The surface covered by this binder is a patchwork of short helices, loops and strand residues on the target, a ferrous iron transporter FeoA-like domain-containing protein from Pseudomonadota. Methionine, proline and glycine lie there alongside charged side chains. The binder is a 91-residue minibinder that meets this surface mainly with its first and fourth helices.

Target sequence: MFGQQGLSHHVGHEPPTMSSPPVKGFPLMMADEGAHLRIVALHGGKGLTTRLTELGLNVGSEVRVLQRQGGGLLIARGESRIALGGGMAAKIQVAPLG

Starting binder sequence: SSEDSFKEAKDILISGLEYIIDKLPPEKRKFLEEIKKLLKKKKSLEEINAKEFLKIADDVSKDDPELKKKLKKFVKRFLEYLRAFNEDDEQ

Structure prediction before any mutation:
């Protein structure tokens, strides 16, 4: 079922069906160097999300993995290069651009 | 708690594995399905044994050294992800 409702299941006093499909994607930390990606979700707390937003890394942002650096990544967002620690990279979920 | 964090990390990883599986032809899904199955049995980071996951890579790749290298690299990456997710997220 493609709809916002997902699968409908009516057994007694069941809660409402799911309101939206689950987010499709994989952790940014799993991406290969050279991958072109779109951010589909951020899974960190308020502090991390605020910091990522200040770096211009939001849902919908397009990024490219430039290089793996120890436990983290160097990525490109437009002309900007951003170094992400492993904790940040682990909390960003992405999907390929194409 | 660390168990809640591990469960969240595992759920996101499994969602990512399912995403990749959906894009593979059926004959190429075995490795990721076995990884997913083993991951679902784990309840904490302490239960993660790299040798179990590397054995799956060995079994699936058989006599193909290029595939073996690729699958083992994938195992290393998701194990690093699991560890990193459970670290301080102030970075």
């Amino acid at each position: 079922m493609f709809g916002q409702q997902g699968l409908s299941h009516h057994v007694g006093h069941e809660p409402p069906t799911m309101s939206s499909p689950p987010v499709k994607g994989f952790p940014l930390m799993m991406a290969d160097e050279g991958a072109h990606l779109r951010i589909v979700a951020l899974h960190g707390g308020k502090g991390l999300t605020t910091r990522l937003t200040e770096l211009g890394l939001n849902v919908g942002s397009e990024v490219r993995v430039l290089q793996r650096q120890g436990g983290g990544l160097l990525i490109a967002r437009g002309e900007s290069r951003i170094a992400l620690g492993g904790g940040m990279a682990a909390k960003i979920q992405v999907a390929p651009l194409g | 708690s660390s168990e809640d964090s591990f469960k969240e990390a595992k759920d996101i990883l499994i969602s990512g594995l399912e995403y990749i599986i959906d894009k593979l032809p059926p004959e190429k899904r075995k490795f990721l399905e076995e990884i997913k199955k083993l991951l679902k049995k784990k309840k904490s980071l302490e239960e993660i044994n790299a040798k179990e996951f590397l054995k799956i890579a060995d079994d699936v790749s058989k006599d193909d050294p290029e595939l073996k290298k690729k699958l083992k690299k994938f195992v290393k990456r998701f194990l690093e992800y699991l560890r990193a997710f459970n670290e301080d997220d102030e970075q």

All structures and binding effects described here are computational predictions, with no experimental measurements behind them. Each mutant is made from, and compared with, the best design so far, called the incumbent.

We begin in the binder's fourth helix with tyrosine 81 to phenylalanine. The tyrosine rests against the target's Pro27 and Ala90. Predicted binding is essentially unchanged, and the starting design remains the incumbent. Phenylalanine keeps these contacts and reaches target Met29. Elsewhere, binder Ile20 meets target Phe26, while a backbone hydrogen bond between binder Gly16 and target Gly25 disappears. The ring appears able to do the job without its hydroxyl.

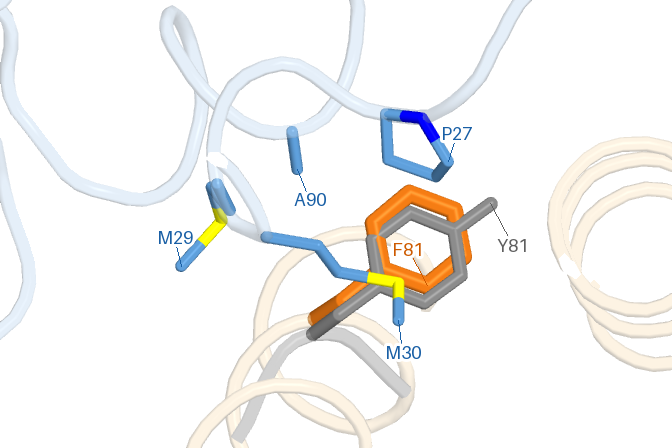
Tyrosine 81 to phenylalanine, with the old side chain in gray, the new one in orange, and target Pro27, Met29, Met30 and Ala90 in blue. The close-ups each come from a single predicted structure, whose polar contacts are dashed; the text counts only contacts that most of the models share.

One turn earlier comes phenylalanine 78 to methionine, replacing a ring that lies against target Met30. The substitution is predicted to stabilize the complex, and this mutant becomes the incumbent. Met78 touches the same target residue, so no new partner explains the gain. Possibly a rigid, bulky ring is more than this space comfortably holds.

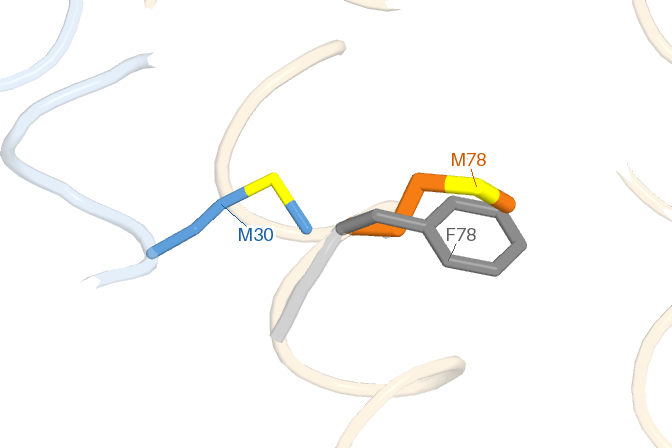
Phenylalanine 78 to methionine, shown with target Met30.

Next is phenylalanine 85 to methionine, also in the fourth helix. In the incumbent, this ring contacts the target's His43, Ala90 and Lys91. Predicted affinity falls sharply, and phenylalanine stays. Methionine retains Ala90 and Lys91 but misses His43, and the binder shifts, losing the contact of its Ile12 with target Gln93 and the Gly16 backbone hydrogen bond. A narrow, flexible chain probably cannot replace the ring's broad face.

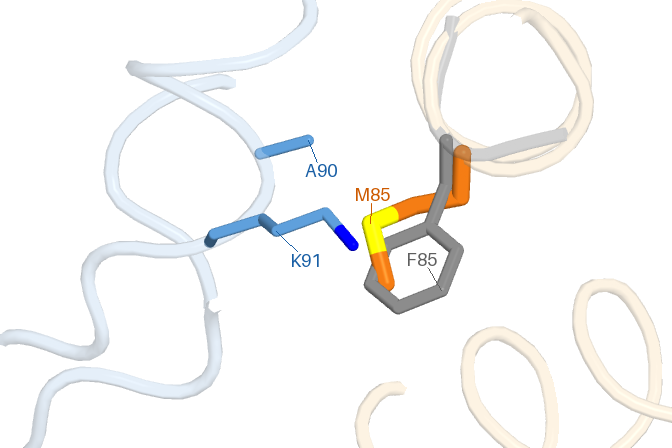
Phenylalanine 85 to methionine near target Ala90 and Lys91, with the old binder laid onto the new pose.

Methionine 78 to alanine trims the binder side chain that now sits against target Met30. Predicted affinity holds about level, so Met78 is retained. Even alanine's methyl group reaches Met30. This refines the earlier result: the benefit may lie in removing the phenylalanine, since neither methionine's length nor its sulfur seems necessary.

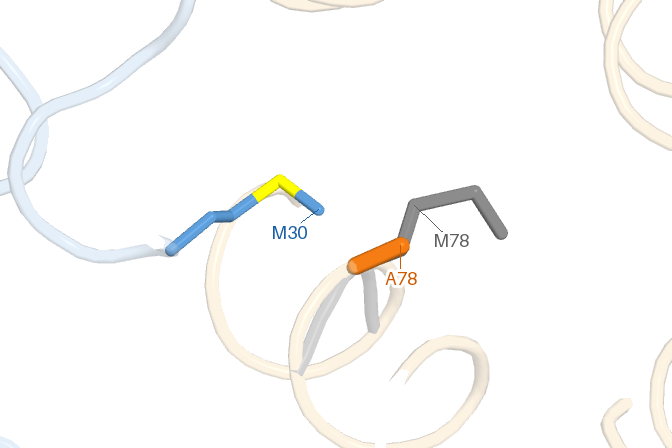
Methionine 78 to alanine beside target Met30.

In the binder's C-terminal tail, glutamate 90 to aspartate shortens an acidic residue that leans on target Leu48. The modelled interface is about as good as before, and the incumbent stands. Aspartate finds no lasting partner on the target, which suggests that the Leu48 contact contributes little.

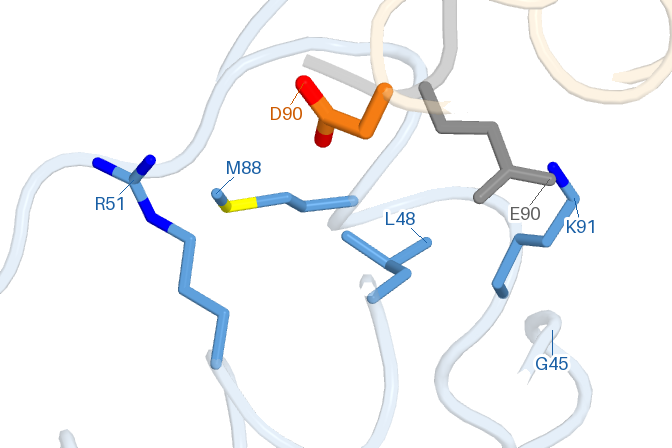
Glutamate 90 to aspartate, with target Gly45, Leu48, Arg51, Met88 and Lys91.

Tyrosine 81 to arginine exchanges an aromatic ring for a long, positively charged chain. The incumbent's tyrosine touches target Pro27, Met29 and Ala90. This substitution is predicted to destabilize the complex severely and is discarded. The mutant cannot be placed on the target with confidence, so its contacts cannot be interpreted. A plausible cause is the cost of burying a charge among nonpolar residues that accept either tyrosine or phenylalanine.

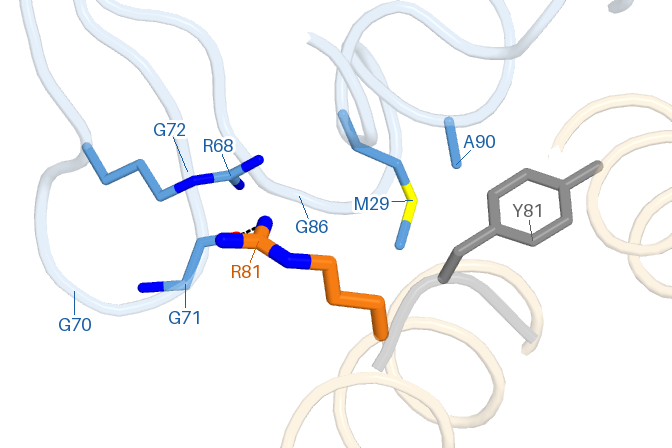
Tyrosine 81 to arginine, drawn with target Met29, Arg68, Gly70, Gly71, Gly72, Gly86 and Ala90.

With phenylalanine 85 to leucine, a branched hydrophobic side chain takes the ring's place against target His43, Ala90 and Lys91. Predicted affinity is much lower, and the incumbent is kept. Like methionine, leucine contacts Ala90 and Lys91 without reaching His43. Hydrophobicity alone seems insufficient here; the reach and flat shape of the ring probably matter.

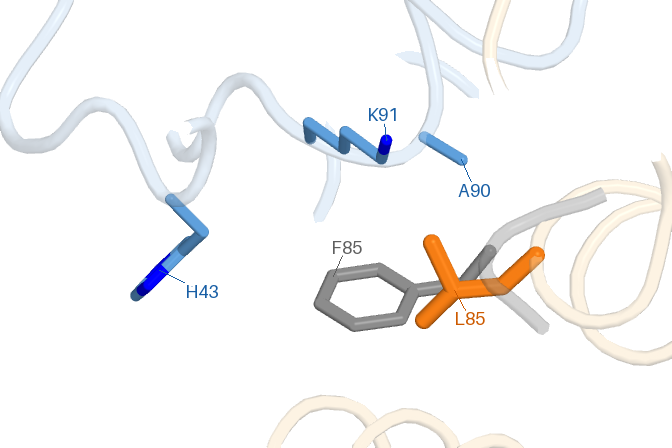
Phenylalanine 85 to leucine among target His43, Ala90 and Lys91.

Phenylalanine 74 to methionine alters another fourth-helix residue that lies against target Met30. There is no appreciable change in predicted binding, and Phe74 stays. The new methionine only grazes Met30, and the binder settles into a different pose. This particular ring contact therefore looks dispensable.

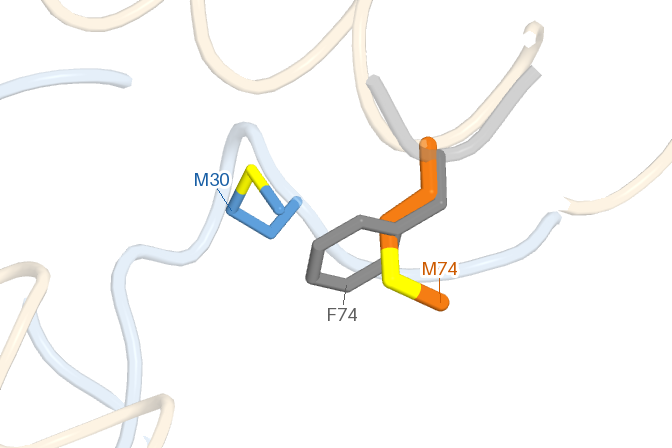
Phenylalanine 74 to methionine, shown with target Met30.

Back in the tail, glutamate 90 to arginine reverses the charge of the binder residue touching target Leu48. Predicted affinity neither rises nor falls to any real degree, leaving the incumbent in place. Arginine makes no persistent contact with the target. A mobile tail can probably turn either charge toward solvent.

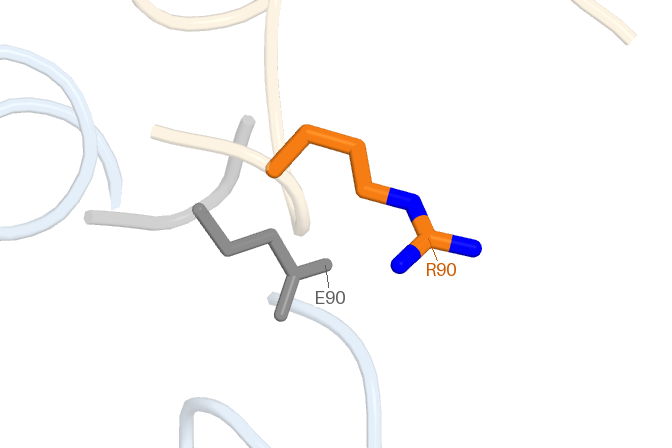
Glutamate 90 to arginine, with the old binder laid onto the new pose and no target residue close enough to draw.

Glutamate 90 to asparagine puts a shorter, neutral amide at the same position next to target Leu48. Once more predicted binding is about the same, and glutamate is retained. Asparagine also fails to engage the target steadily. With negative, positive and neutral replacements all tolerated, the side chain here seems to matter little.

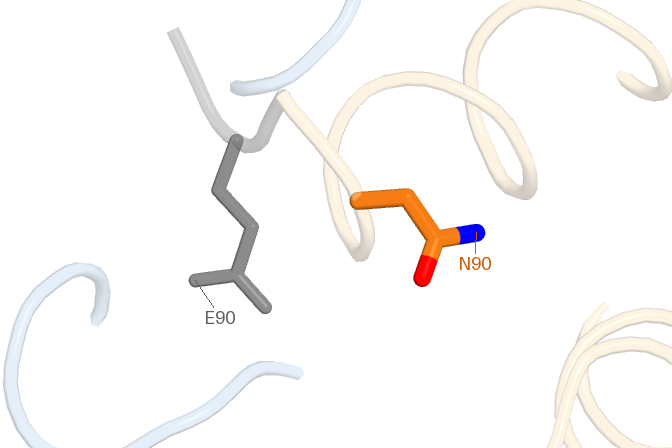
Glutamate 90 to asparagine, with the old binder laid onto the new pose and no target residue within drawing range.

In the binder's first helix, serine 15 to glutamine lengthens a residue that hydrogen-bonds to the backbone of target Val23. The modelled interface shows no clear change in quality, so serine stays. Glutamine preserves that bond. Binder Tyr19 gains contact with target Gly25 and Phe26, but binder Ile12 leaves target Pro27 and Gln93, and the Gly16 backbone hydrogen bond is lost. These gains and losses may roughly cancel.

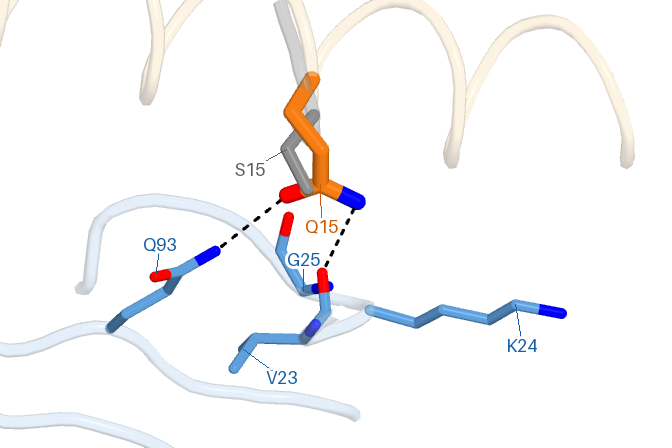
Serine 15 to glutamine, with target Val23, Lys24, Gly25 and Gln93.

Nearby, leucine 13 to alanine cuts back a first-helix side chain that presses on target Met30. Predicted affinity rises, and this mutant, which also carries Met78, takes over as incumbent. Alanine merely brushes target Pro27 and Met30, and binder Ile12 loses target Gln93. Farther along the helix, however, Tyr19 now meets target Gly25 and Phe26, and Ile20 meets Phe26 too. Removing bulk may let the helix settle better along this target loop, although similar contacts appeared in other mutants without a net gain.

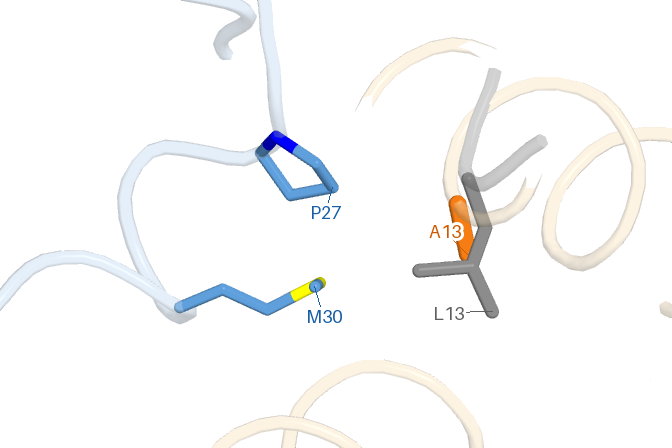
Leucine 13 to alanine near target Pro27 and Met30.

Alanine 84 to serine adds a hydroxyl to a small fourth-helix residue nestled against target Met29 and Gly86. The modelled interface deteriorates greatly, and alanine is kept. Serine touches Met29 but no longer Gly86. Binder Ile20 also parts from target Phe26, binder Phe74 from target Met30, and binder Arg77 loses its hydrogen bond to the backbone of target Ala31. The likely problem is a polar group in a snug site, where it gives up water without finding a hydrogen-bond partner.

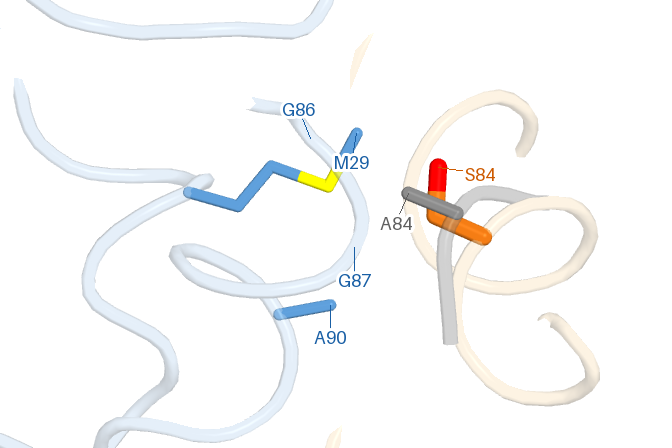
Alanine 84 to serine, with target Met29, Gly86, Gly87 and Ala90.

Lysine 73 to arginine swaps one positive residue for another at a fourth-helix position that has no stable contact with the target. Predicted binding is effectively unaltered, and the incumbent remains. Arginine stays clear of the target too, although binder Leu17 picks up target Met30. A conservative change outside the interface presumably has little to act on.

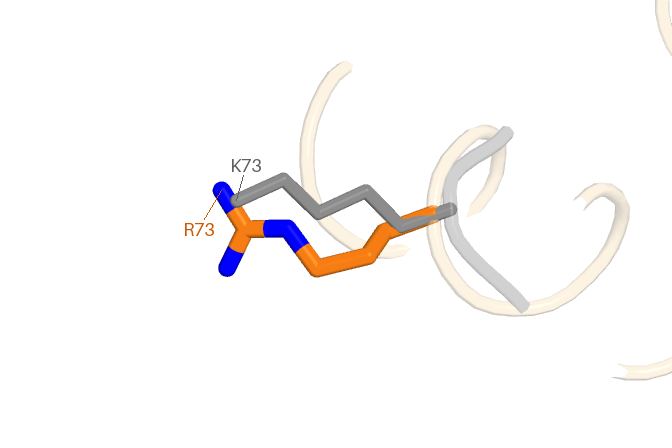
Lysine 73 to arginine, with no target residue near enough to be drawn.

Phenylalanine 85 to lysine brings a positive charge to the position where the ring contacts target His43, Ala90 and Lys91, and where the binder's backbone hydrogen-bonds to Lys91. Predicted binding is heavily reduced, so Phe85 stays. Lysine makes no steady target contact, and the pose moves. Binder Ile12 loses target His43, and binder Tyr19 loses target Lys24 and Gly25, while binder Leu17 and Asp88 gain target Met30 and Lys91, respectively. Repulsion from Lys91 may contribute, but the uncharged replacements also fared badly, making loss of the ring the likelier common cause.

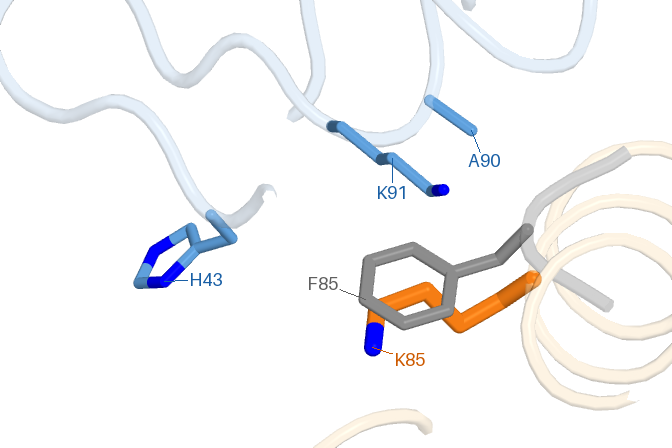
Phenylalanine 85 to lysine, shown with target His43, Ala90 and Lys91.

Serine 15 to histidine places a ring on the first helix, where the incumbent's serine now only skims target Gly25. Predicted affinity is much as it was, and the substitution is not adopted. Histidine likewise just grazes Gly25. Contacts appear between binder Ile12 and target Gln93, binder Leu17 and target Met30, and binder Asp89 and target Gly87, without evident benefit. Position 15 seems to be an edge site with room for varied polar residues.

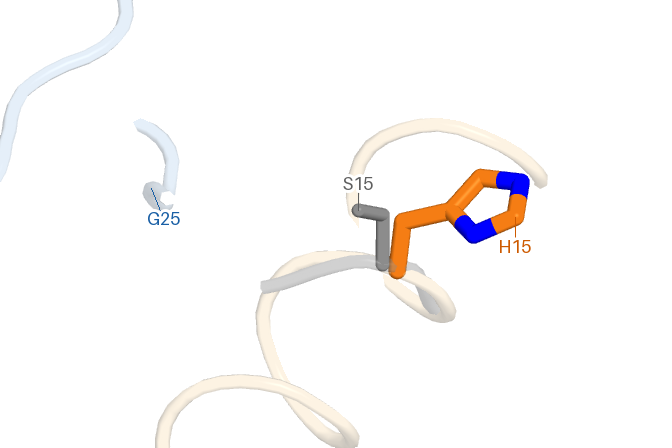
Serine 15 to histidine beside target Gly25.

The best design overall carries phenylalanine 78 to methionine and leucine 13 to alanine. Its predicted affinity is higher than the starting design's, and its interface is modelled with confidence.

Final binder sequence: SSEDSFKEAKDIAISGLEYIIDKLPPEKRKFLEEIKKLLKKKKSLEEINAKEFLKIADDVSKDDPELKKKLKKFVKRMLEYLRAFNEDDEQ

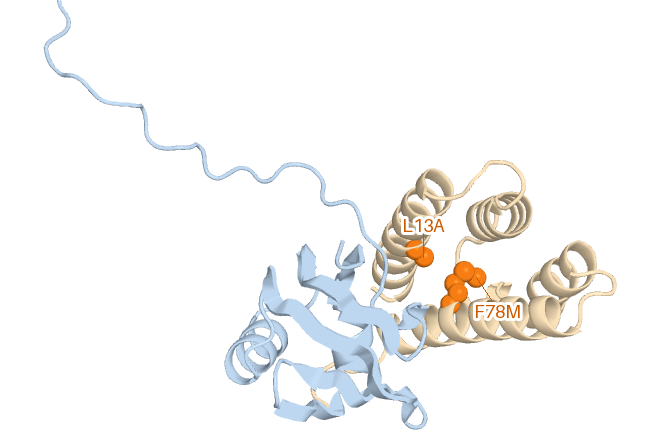
The final complex, with the target in pale blue, the binder in pale orange, and the substituted side chains at positions 13 and 78 as orange spheres.

For this target, the predictions favor an interface built on binder positions 81, 84 and 85. Position 85 wants phenylalanine, spanning target His43, Ala90 and Lys91. Position 81 wants an aromatic ring, tyrosine or phenylalanine, over target Pro27, Met29 and Ala90. Position 84 wants the small, nonpolar alanine against target Met29 and Gly86. Around target Met30, modest bulk is favored, with alanine at binder position 13 and methionine or alanine at 78, while 74 accepts phenylalanine or methionine.

Other contacts support the final model but were not tested by substitution. Binder Ile12 lies on target Pro27 and His43, and binder Tyr19 and Ile20 meet the target loop at Phe26. Salt bridges join binder Arg77, Glu80 and Asp89 to target Asp32, Arg68 and Lys91, respectively. Binder positions 15, 73 and 90 tolerate the replacements tried but gain nothing from them. What the predictions most strongly advise against is arginine at 81, even a small hydroxyl at 84, and trading the ring at 85 for an aliphatic or positively charged side chain.